Engineer: The target is a CoA-binding domain-containing protein, with this sequence: MSEAPRINATDEEIERLLKEAKVVAVVGVSRDPTKASHIVAQYLRQHYRTYFVNPNADEIMGEKCYPSLKALPEVPDIVDVFRPPNAVPPVVDDAIEVGAKAVWLQLGIVNDAAAQKARDAGLTVVQDRCLMVEHQRLRSAGKL

The starting nanobody, numbered sequentially along its chain, is: EVQLVESGGGLVQAGGSLRLSCVASGIILYDHVLAWYRQPPGNERDWVATIYFGSTLYADSVKGRFTVSRDNAKNTLYLQMNSLEPEDTATYYCWDNDKKIWGQGTLVTVSS

Modelled complex:
Amino acid sequence: MSEAPRINATDEEIERLLKEAKVVAVVGVSRDPTKASHIVAQYLRQHYRTYFVNPNADEIMGEKCYPSLKALPEVPDIVDVFRPPNAVPPVVDDAIEVGAKAVWLQLGIVNDAAAQKARDAGLTVVQDRCLMVEHQRLRSAGKL
Amino acid sequence: EVQLVESGGGLVQAGGSLRLSCVASGIILYDHVLAWYRQPPGNERDWVATIYFGSTLYADSVKGRFTVSRDNAKNTLYLQMNSLEPEDTATYYCWDNDKKIWGQGTLVTVSS
Repeated sequence: MSEAPRINATDEEIERLLKEAKVVAVVGVSRDPTKASHIVAQYLRQHYRTYFVNPNADEIMGEKCYPSLKALPEVPDIVDVFRPPNAVPPVVDDAIEVGAKAVWLQLGIVNDAAAQKARDAGLTVVQDRCLMVEHQRLRSAGKL
Repeated sequence: EVQLVESGGGLVQAGGSLRLSCVASGIILYDHVLAWYRQPPGNERDWVATIYFGSTLYADSVKGRFTVSRDNAKNTLYLQMNSLEPEDTATYYCWDNDKKIWGQGTLVTVSS
């Protein structure tokens, strides 16, 4: 048995994830163009087939909002989470249930218990990092 | 002691250019969502542009004419305004979304 598994993905695992992913769901997307969730969602739409999950909106940026991950028309590869830490657990439960490959908690969002649950279920987990920034870095390096 | 201070406003003829600056003190802007807003006379404050790390967004009315940028070493947010129109006349404010603070504003007047 190796040392206890790390919760968060390595840089190599992140690179592989971003190269292989095709579908991203953004949970907690905002219509406010000064929120990180709006800016990151706009960026991701340019690079992945992107779904928006927000039960409090019908449409953002001209795209349909879905009330939950379970309502999506296909299984996302990455569930990109913009929710406060105490609201992360049900999103992780849904991500596991629908069969997502990864859960990504955006910059400033950490919930080690929920993250561990996702990791134990076989998902790749990232916490406290911005998916957009990692994607931009890899593109600049010619790796995407 | 945390504040944002805008400068660079003034009177300009239609078709002209101005560059606005917003200098922050008491905070570090590096990983914040930063925005420019403007308030035309007698109207509400309207969003103009946002910058977050390497990504920018613009209101449709300014797209292609305005460019938001920042200099992390100088802790300063910029708005380059080209091809100015009389409808761009407003007090321009910078906004730090992470700290929920506004600058005091700088007036831009575009004459025809």

Analyst: Every structure and outcome here is a computed prediction, and none comes from an experiment.

Engineer: What happens with Y52F and G54E, both in the binder's CDR2?

Analyst: Predicted affinity decreases, so the starting design remains the incumbent. Binder Y52 rests against target A36, I39, V40 and M132, and phenylalanine, which lacks the hydroxyl, loses V40 here. E54 only grazes target Q136, as glycine did, so it adds a charge without finding a partner. Either mutation could be responsible.

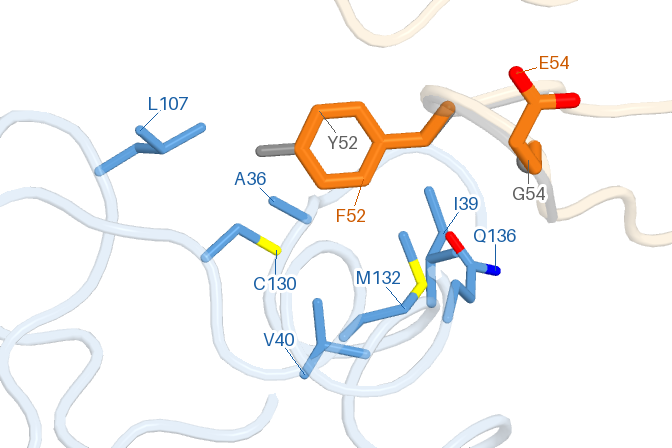
Y52F and G54E near target A36, I39, V40, M132 and Q136, with old side chains gray, new ones orange and target residues blue. Each close-up shows one of several predicted models, with close polar atoms joined by dashes; the text follows the consensus of the predictions, so the two can differ.

Engineer: And S55Y in CDR2 with N97Y in CDR3?

Analyst: This variant ranks far lower, and has no reliable bound arrangement. In the incumbent, S55 touches target M132 and hydrogen-bonds to Q136, while N97 hydrogen-bonds to the backbone of target T34. Large rings may not fit where these small polar residues sit.

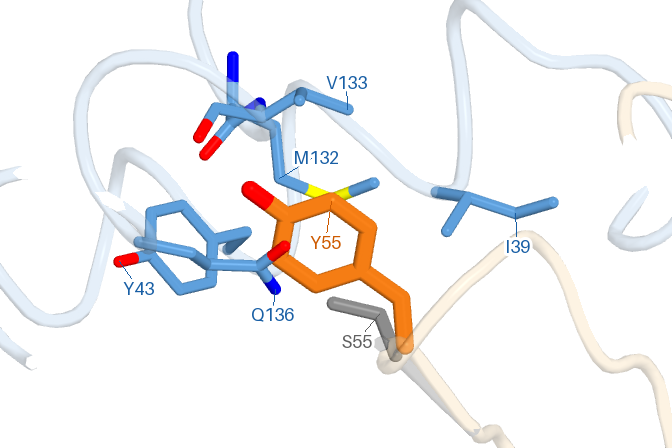
S55Y laid onto the earlier design's pose, near target I39, Y43, M132 and Q136.

Engineer: What about I28T in CDR1 together with G54S?

Analyst: Predicted affinity increases, and both mutations enter the incumbent. Where glycine merely brushed target Q136, serine offers a hydroxyl that hydrogen-bonds to its amide. Binder position 28 has no lasting contact before or after. The new bond is the likelier explanation, though the mutations are not tested separately.

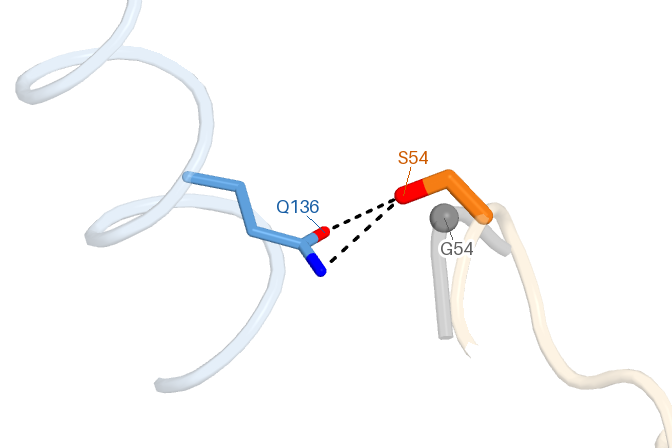
G54S beside target Q136.

Engineer: How does V33I in CDR1 fare with F53N in CDR2?

Analyst: It ranks much lower. Isoleucine keeps valine's contacts with target T34, A36 and I39. Binder F53, however, covered a hydrophobic patch of target L107, M132 and V133, and asparagine retains only V133 while adding a hydrogen bond to Q136. Binder Y52 also loses target A36 and V40. A polar bond seems a poor exchange for that nonpolar contact, although the larger I33 may contribute.

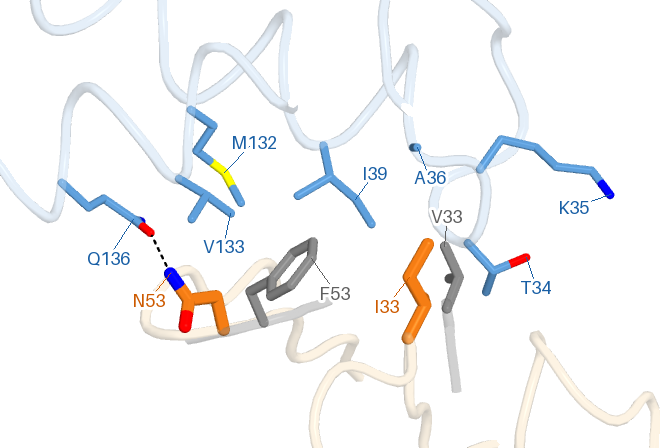
V33I and F53N among target T34, A36, I39, M132, V133 and Q136.

Engineer: Suppose the mutations are F53R and S55I.

Analyst: Predicted affinity decreases sharply, and the binder cannot be placed with confidence. Arginine would bring a charge to the hydrophobic patch under F53, and isoleucine cannot reproduce serine's hydrogen bond to target Q136. Both are plausible costs, but neither is established.

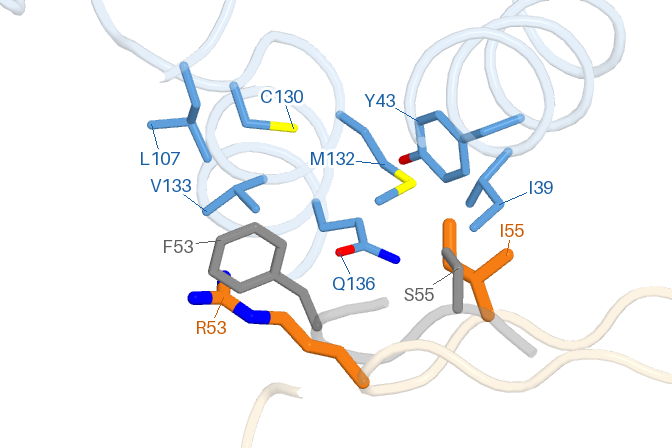
S55I and F53R near target L107, M132, V133 and Q136.

Engineer: What does Y52F do when paired with S55A?

Analyst: The pair ranks lower. This time F52 keeps all of tyrosine's partners and also reaches target C130. Alanine still touches target M132, but without a hydroxyl it gives up the bond to Q136. That is the visible loss, though the missing tyrosine hydroxyl could matter too.

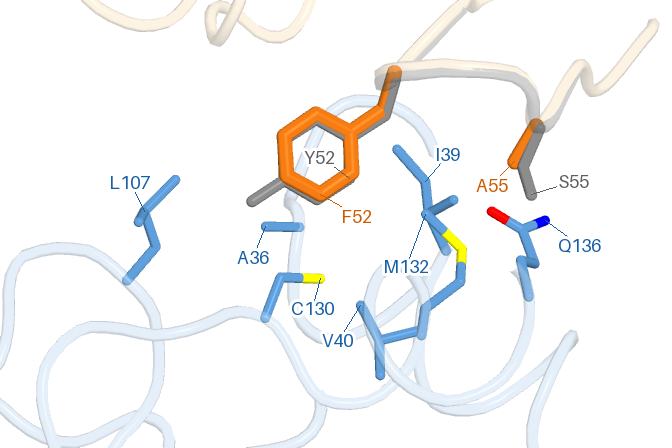
Y52F and S55A near target A36, I39, V40, C130, M132 and Q136.

Engineer: And T50S alone, in CDR2?

Analyst: Predicted affinity increases, making this the incumbent. Serine preserves the hydrogen bond to the backbone of target P33 and sheds threonine's methyl group, along with the contact to I39. Meanwhile, binder W95 and N97 gain close contact with target T34. The smaller residue may let that target loop settle more snugly against CDR3.

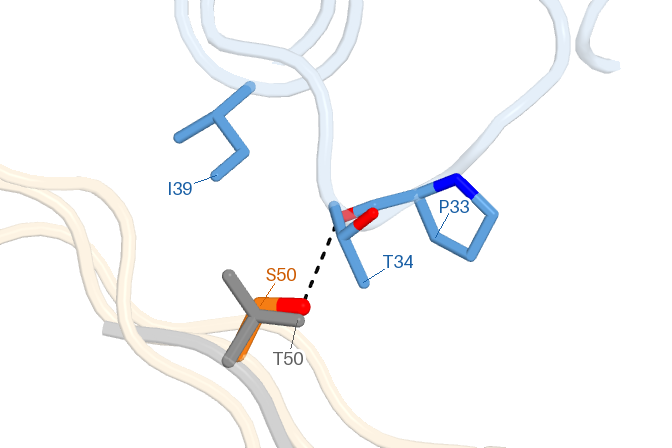
T50S beside target P33, T34 and I39.

Engineer: Next is V33L, with L57K in CDR2.

Analyst: That ranks far below the incumbent, with no dependable model of the complex. Binder V33 nestles among target T34, A36 and I39, where a longer leucine might be crowded. Lysine would replace the nonpolar side chain lying against target Q42 with a flexible, charged one. Their effects cannot be separated.

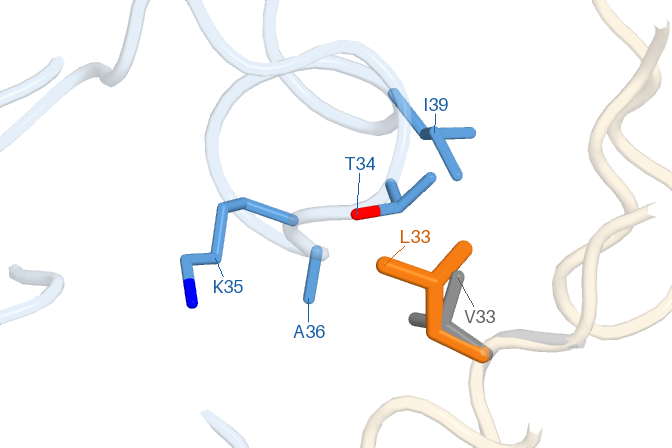
V33L laid onto the earlier design's pose, near target T34, K35, A36 and I39.

Engineer: What comes of V33S with Y52F?

Analyst: There is a large decrease in predicted affinity. Serine hydrogen-bonds to the backbone of target T34 but abandons valine's nonpolar contacts, and binder N97 loses its own bond to that backbone. F52 adds target C130 and binder W47 gains T34, without rescuing the variant. Since the other Y52F variants fall less far, I suspect that the site at 33 needs hydrophobic filling.

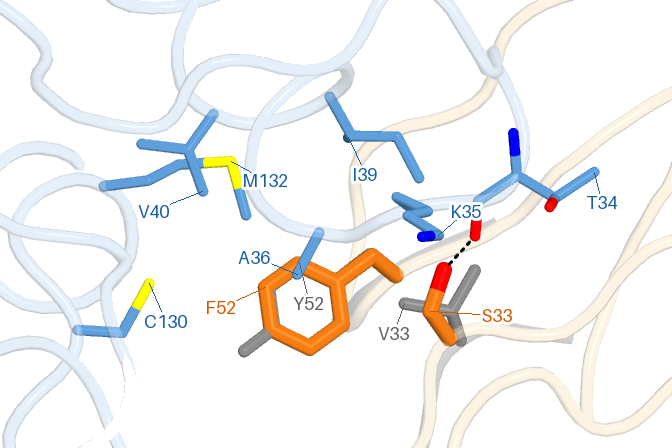
Y52F and V33S near target T34, A36, I39, V40, C130 and M132.

Engineer: How about D31N in CDR1 and N97E?

Analyst: Predicted affinity is essentially unchanged, so neither mutation is kept. Glutamate trades asparagine's contacts with target T34, including the backbone bond, for a salt bridge and close contact with target K35. Binder W95 also loses T34, and position 31 no longer skims target L107. The gains and losses may simply cancel.

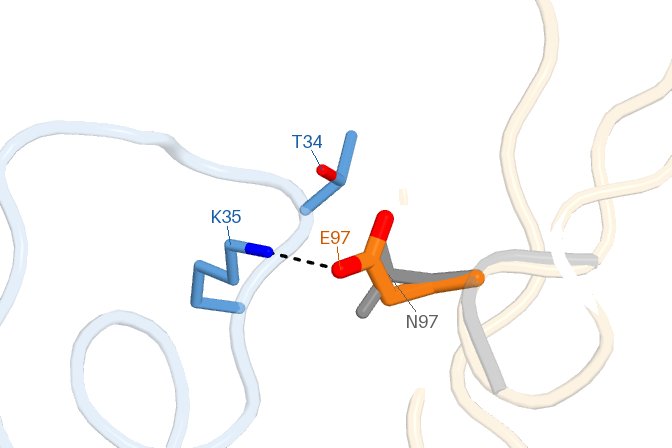
N97E beside target T34 and K35.

Engineer: What if V33P is combined with F53L?

Analyst: The variant ranks much lower. Of valine's partners, proline retains only target A36. Leucine stays on target M132 and V133, exchanging L107 for C130. The disruption spreads: binder Y52 leaves M132, S55 loses its bond to Q136, and N97 loses its bond to T34. Proline's constrained backbone or leucine's different shape could be shifting the fit.

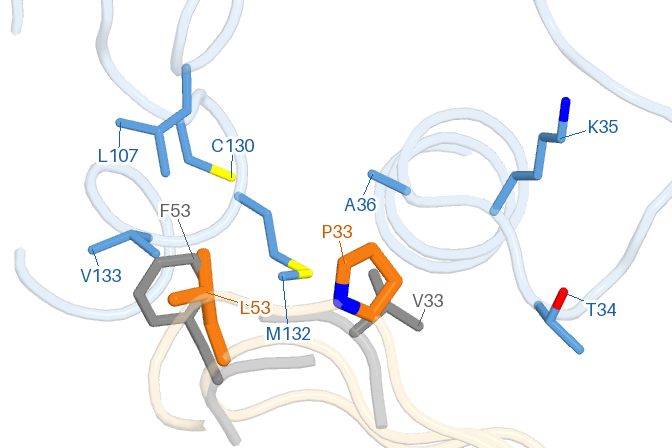
F53L and V33P near target T34, A36, L107, C130, M132 and V133.

Engineer: And Y52K with S55T?

Analyst: Predicted affinity decreases steeply, and how the binder would sit is uncertain. Lysine would put a charge among the nonpolar target residues surrounding the Y52 ring, which looks like the greater problem. Threonine keeps a hydroxyl at 55, but its extra methyl might crowd target M132.

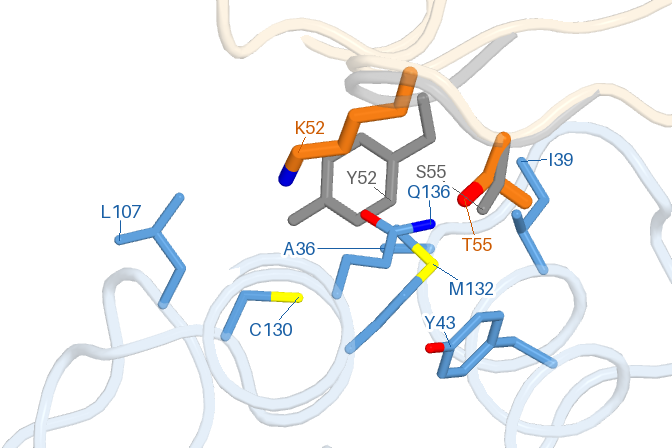
Y52K and S55T laid onto the earlier design's pose, near target A36, I39, M132 and Q136.

Engineer: Where does S50T with N97D land?

Analyst: It ranks lower. Threonine keeps the backbone bond to target P33 and regains I39, but this reverses a mutation that helped by itself. Aspartate leaves target T34 and forms a salt bridge with K35, much as glutamate does. The reversal could account for the decline, so this says little against aspartate.

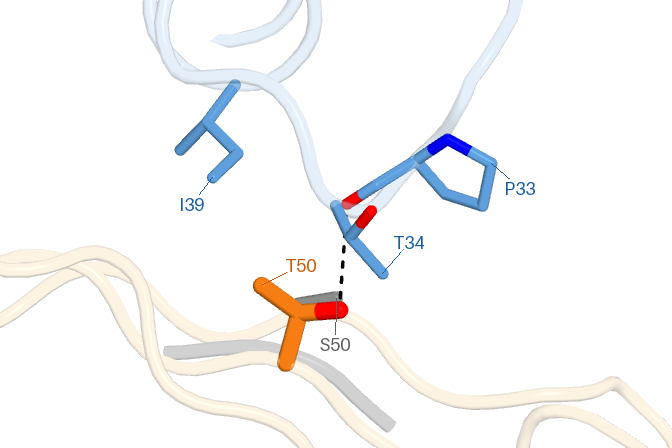
S50T beside target P33, T34 and I39.

Engineer: What is the result for F53V and N97L?

Analyst: A far lower rank, with no trustworthy placement on the target. Valine is hydrophobic but probably too short to span target L107, M132 and V133 as phenylalanine does. Leucine's side chain can neither hydrogen-bond to the target's T34 backbone nor pair with the charge on K35.

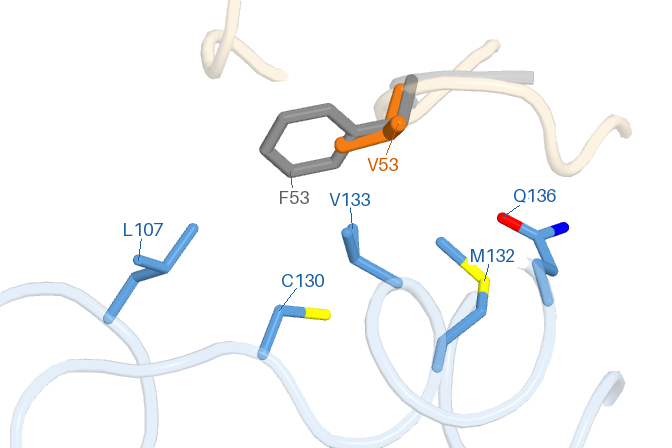
F53V near target L107, C130, M132, V133 and Q136.

Engineer: And N97K by itself?

Analyst: Predicted affinity decreases greatly. Lysine forms a salt bridge with target D32 and touches T34 and K35, but it loses the backbone hydrogen bond and brings its positive charge close to that of K35. Binder K100, previously near that same target lysine, is no longer close to it. Repulsion and the lost bond probably outweigh the new bridge.

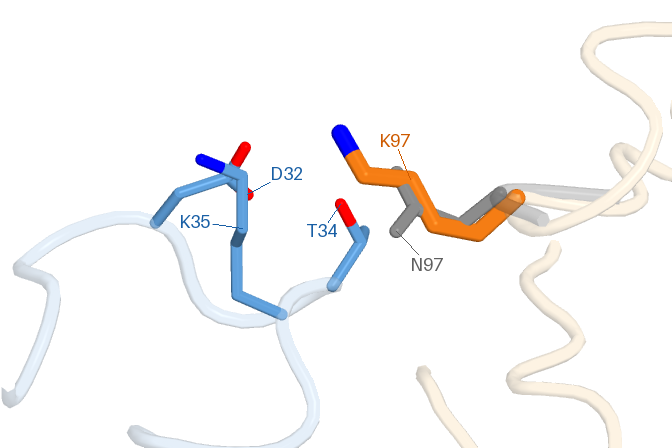
N97K among target D32, T34 and K35.

Engineer: What about N97E with its CDR3 neighbor mutated, D98R?

Analyst: This ranks higher, and both mutations are carried forward. E97 again gives up target T34 to lie against K35 and form a salt bridge. Binder position 98 has no persistent target contact as either residue, so the contacts do not explain why this pair improves when D31N with N97E does not. An indirect effect on loop shape or charge is possible.

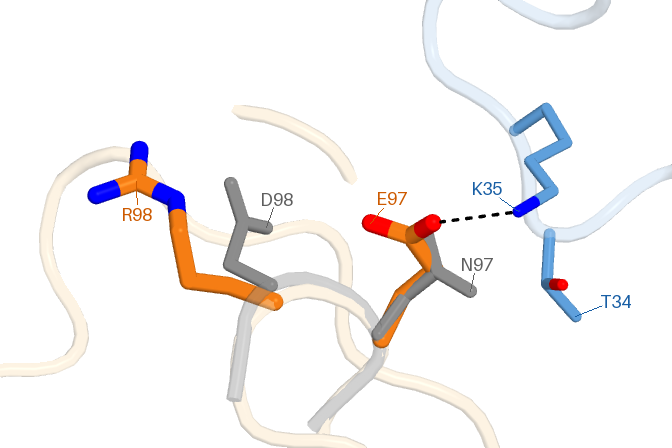
N97E and D98R with target T34 and K35.

Engineer: How does Y52H with S55N compare?

Analyst: Predicted affinity decreases, and the incumbent stays. The smaller, more polar histidine holds target A36, I39 and M132 but loses V40. Asparagine touches target I39, Y43 and M132 yet drops the hydrogen bond to Q136. The added contacts apparently do not make up for those losses.

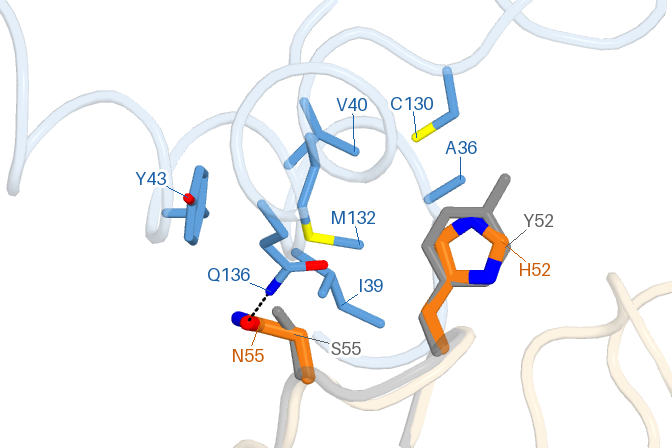
Y52H and S55N near target A36, I39, V40, Y43, M132 and Q136.

Engineer: Which design comes out best overall?

Analyst: The one carrying I28T, T50S, G54S, N97E and D98R. It ranks far higher than the start, and its interface is confidently modelled. Its sequence is: EVQLVESGGGLVQAGGSLRLSCVASGITLYDHVLAWYRQPPGNERDWVASIYFSSTLYADSVKGRFTVSRDNAKNTLYLQMNSLEPEDTATYYCWDERKKIWGQGTLVTVSS

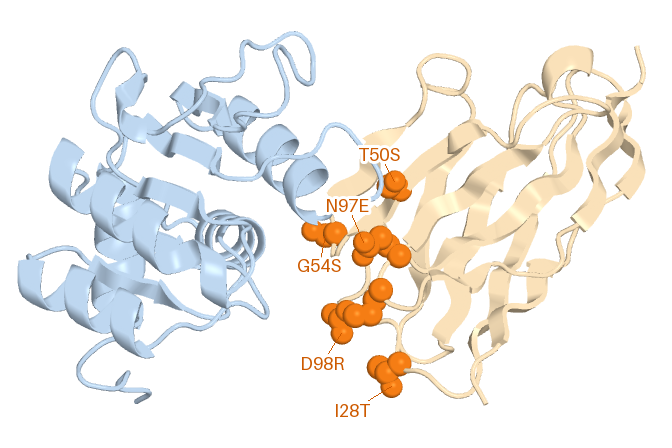
The whole final complex, with the target pale blue, the binder pale orange and side chains that differ from the start as orange spheres.

Engineer: So what does this target want from a binder?

Analyst: The predictions favor a hydrophobic center with small hydrogen-bonding residues around it. Binder Y52 lies against target A36, I39, V40 and M132, F53 covers L107, M132 and V133, and compact V33 fits among T34, A36 and I39. Every variant altering those binder positions ranks lower, though each carries another mutation too.

Serine is favored at binder 54 and 55, for hydrogen bonds to target Q136, and at 50, where it bonds to the P33 backbone and outranks threonine. Binder L57 rests on target I39 and Q42, while W47, Y37 and W95 support the target's P33 and T34 loop. At binder 97, the predictions favor asparagine for the T34 backbone or glutamate for K35, with glutamate coming out ahead in the company of R98.

The clearest thing to avoid is lysine at 97, beside target K35. The paired mutations also argue against charged or smaller side chains at 52 and 53, reshaping 33, and adding bulk or removing the hydroxyl at 55. A new hydrogen bond or salt bridge does not ensure higher predicted affinity, especially when it displaces contacts that already fit.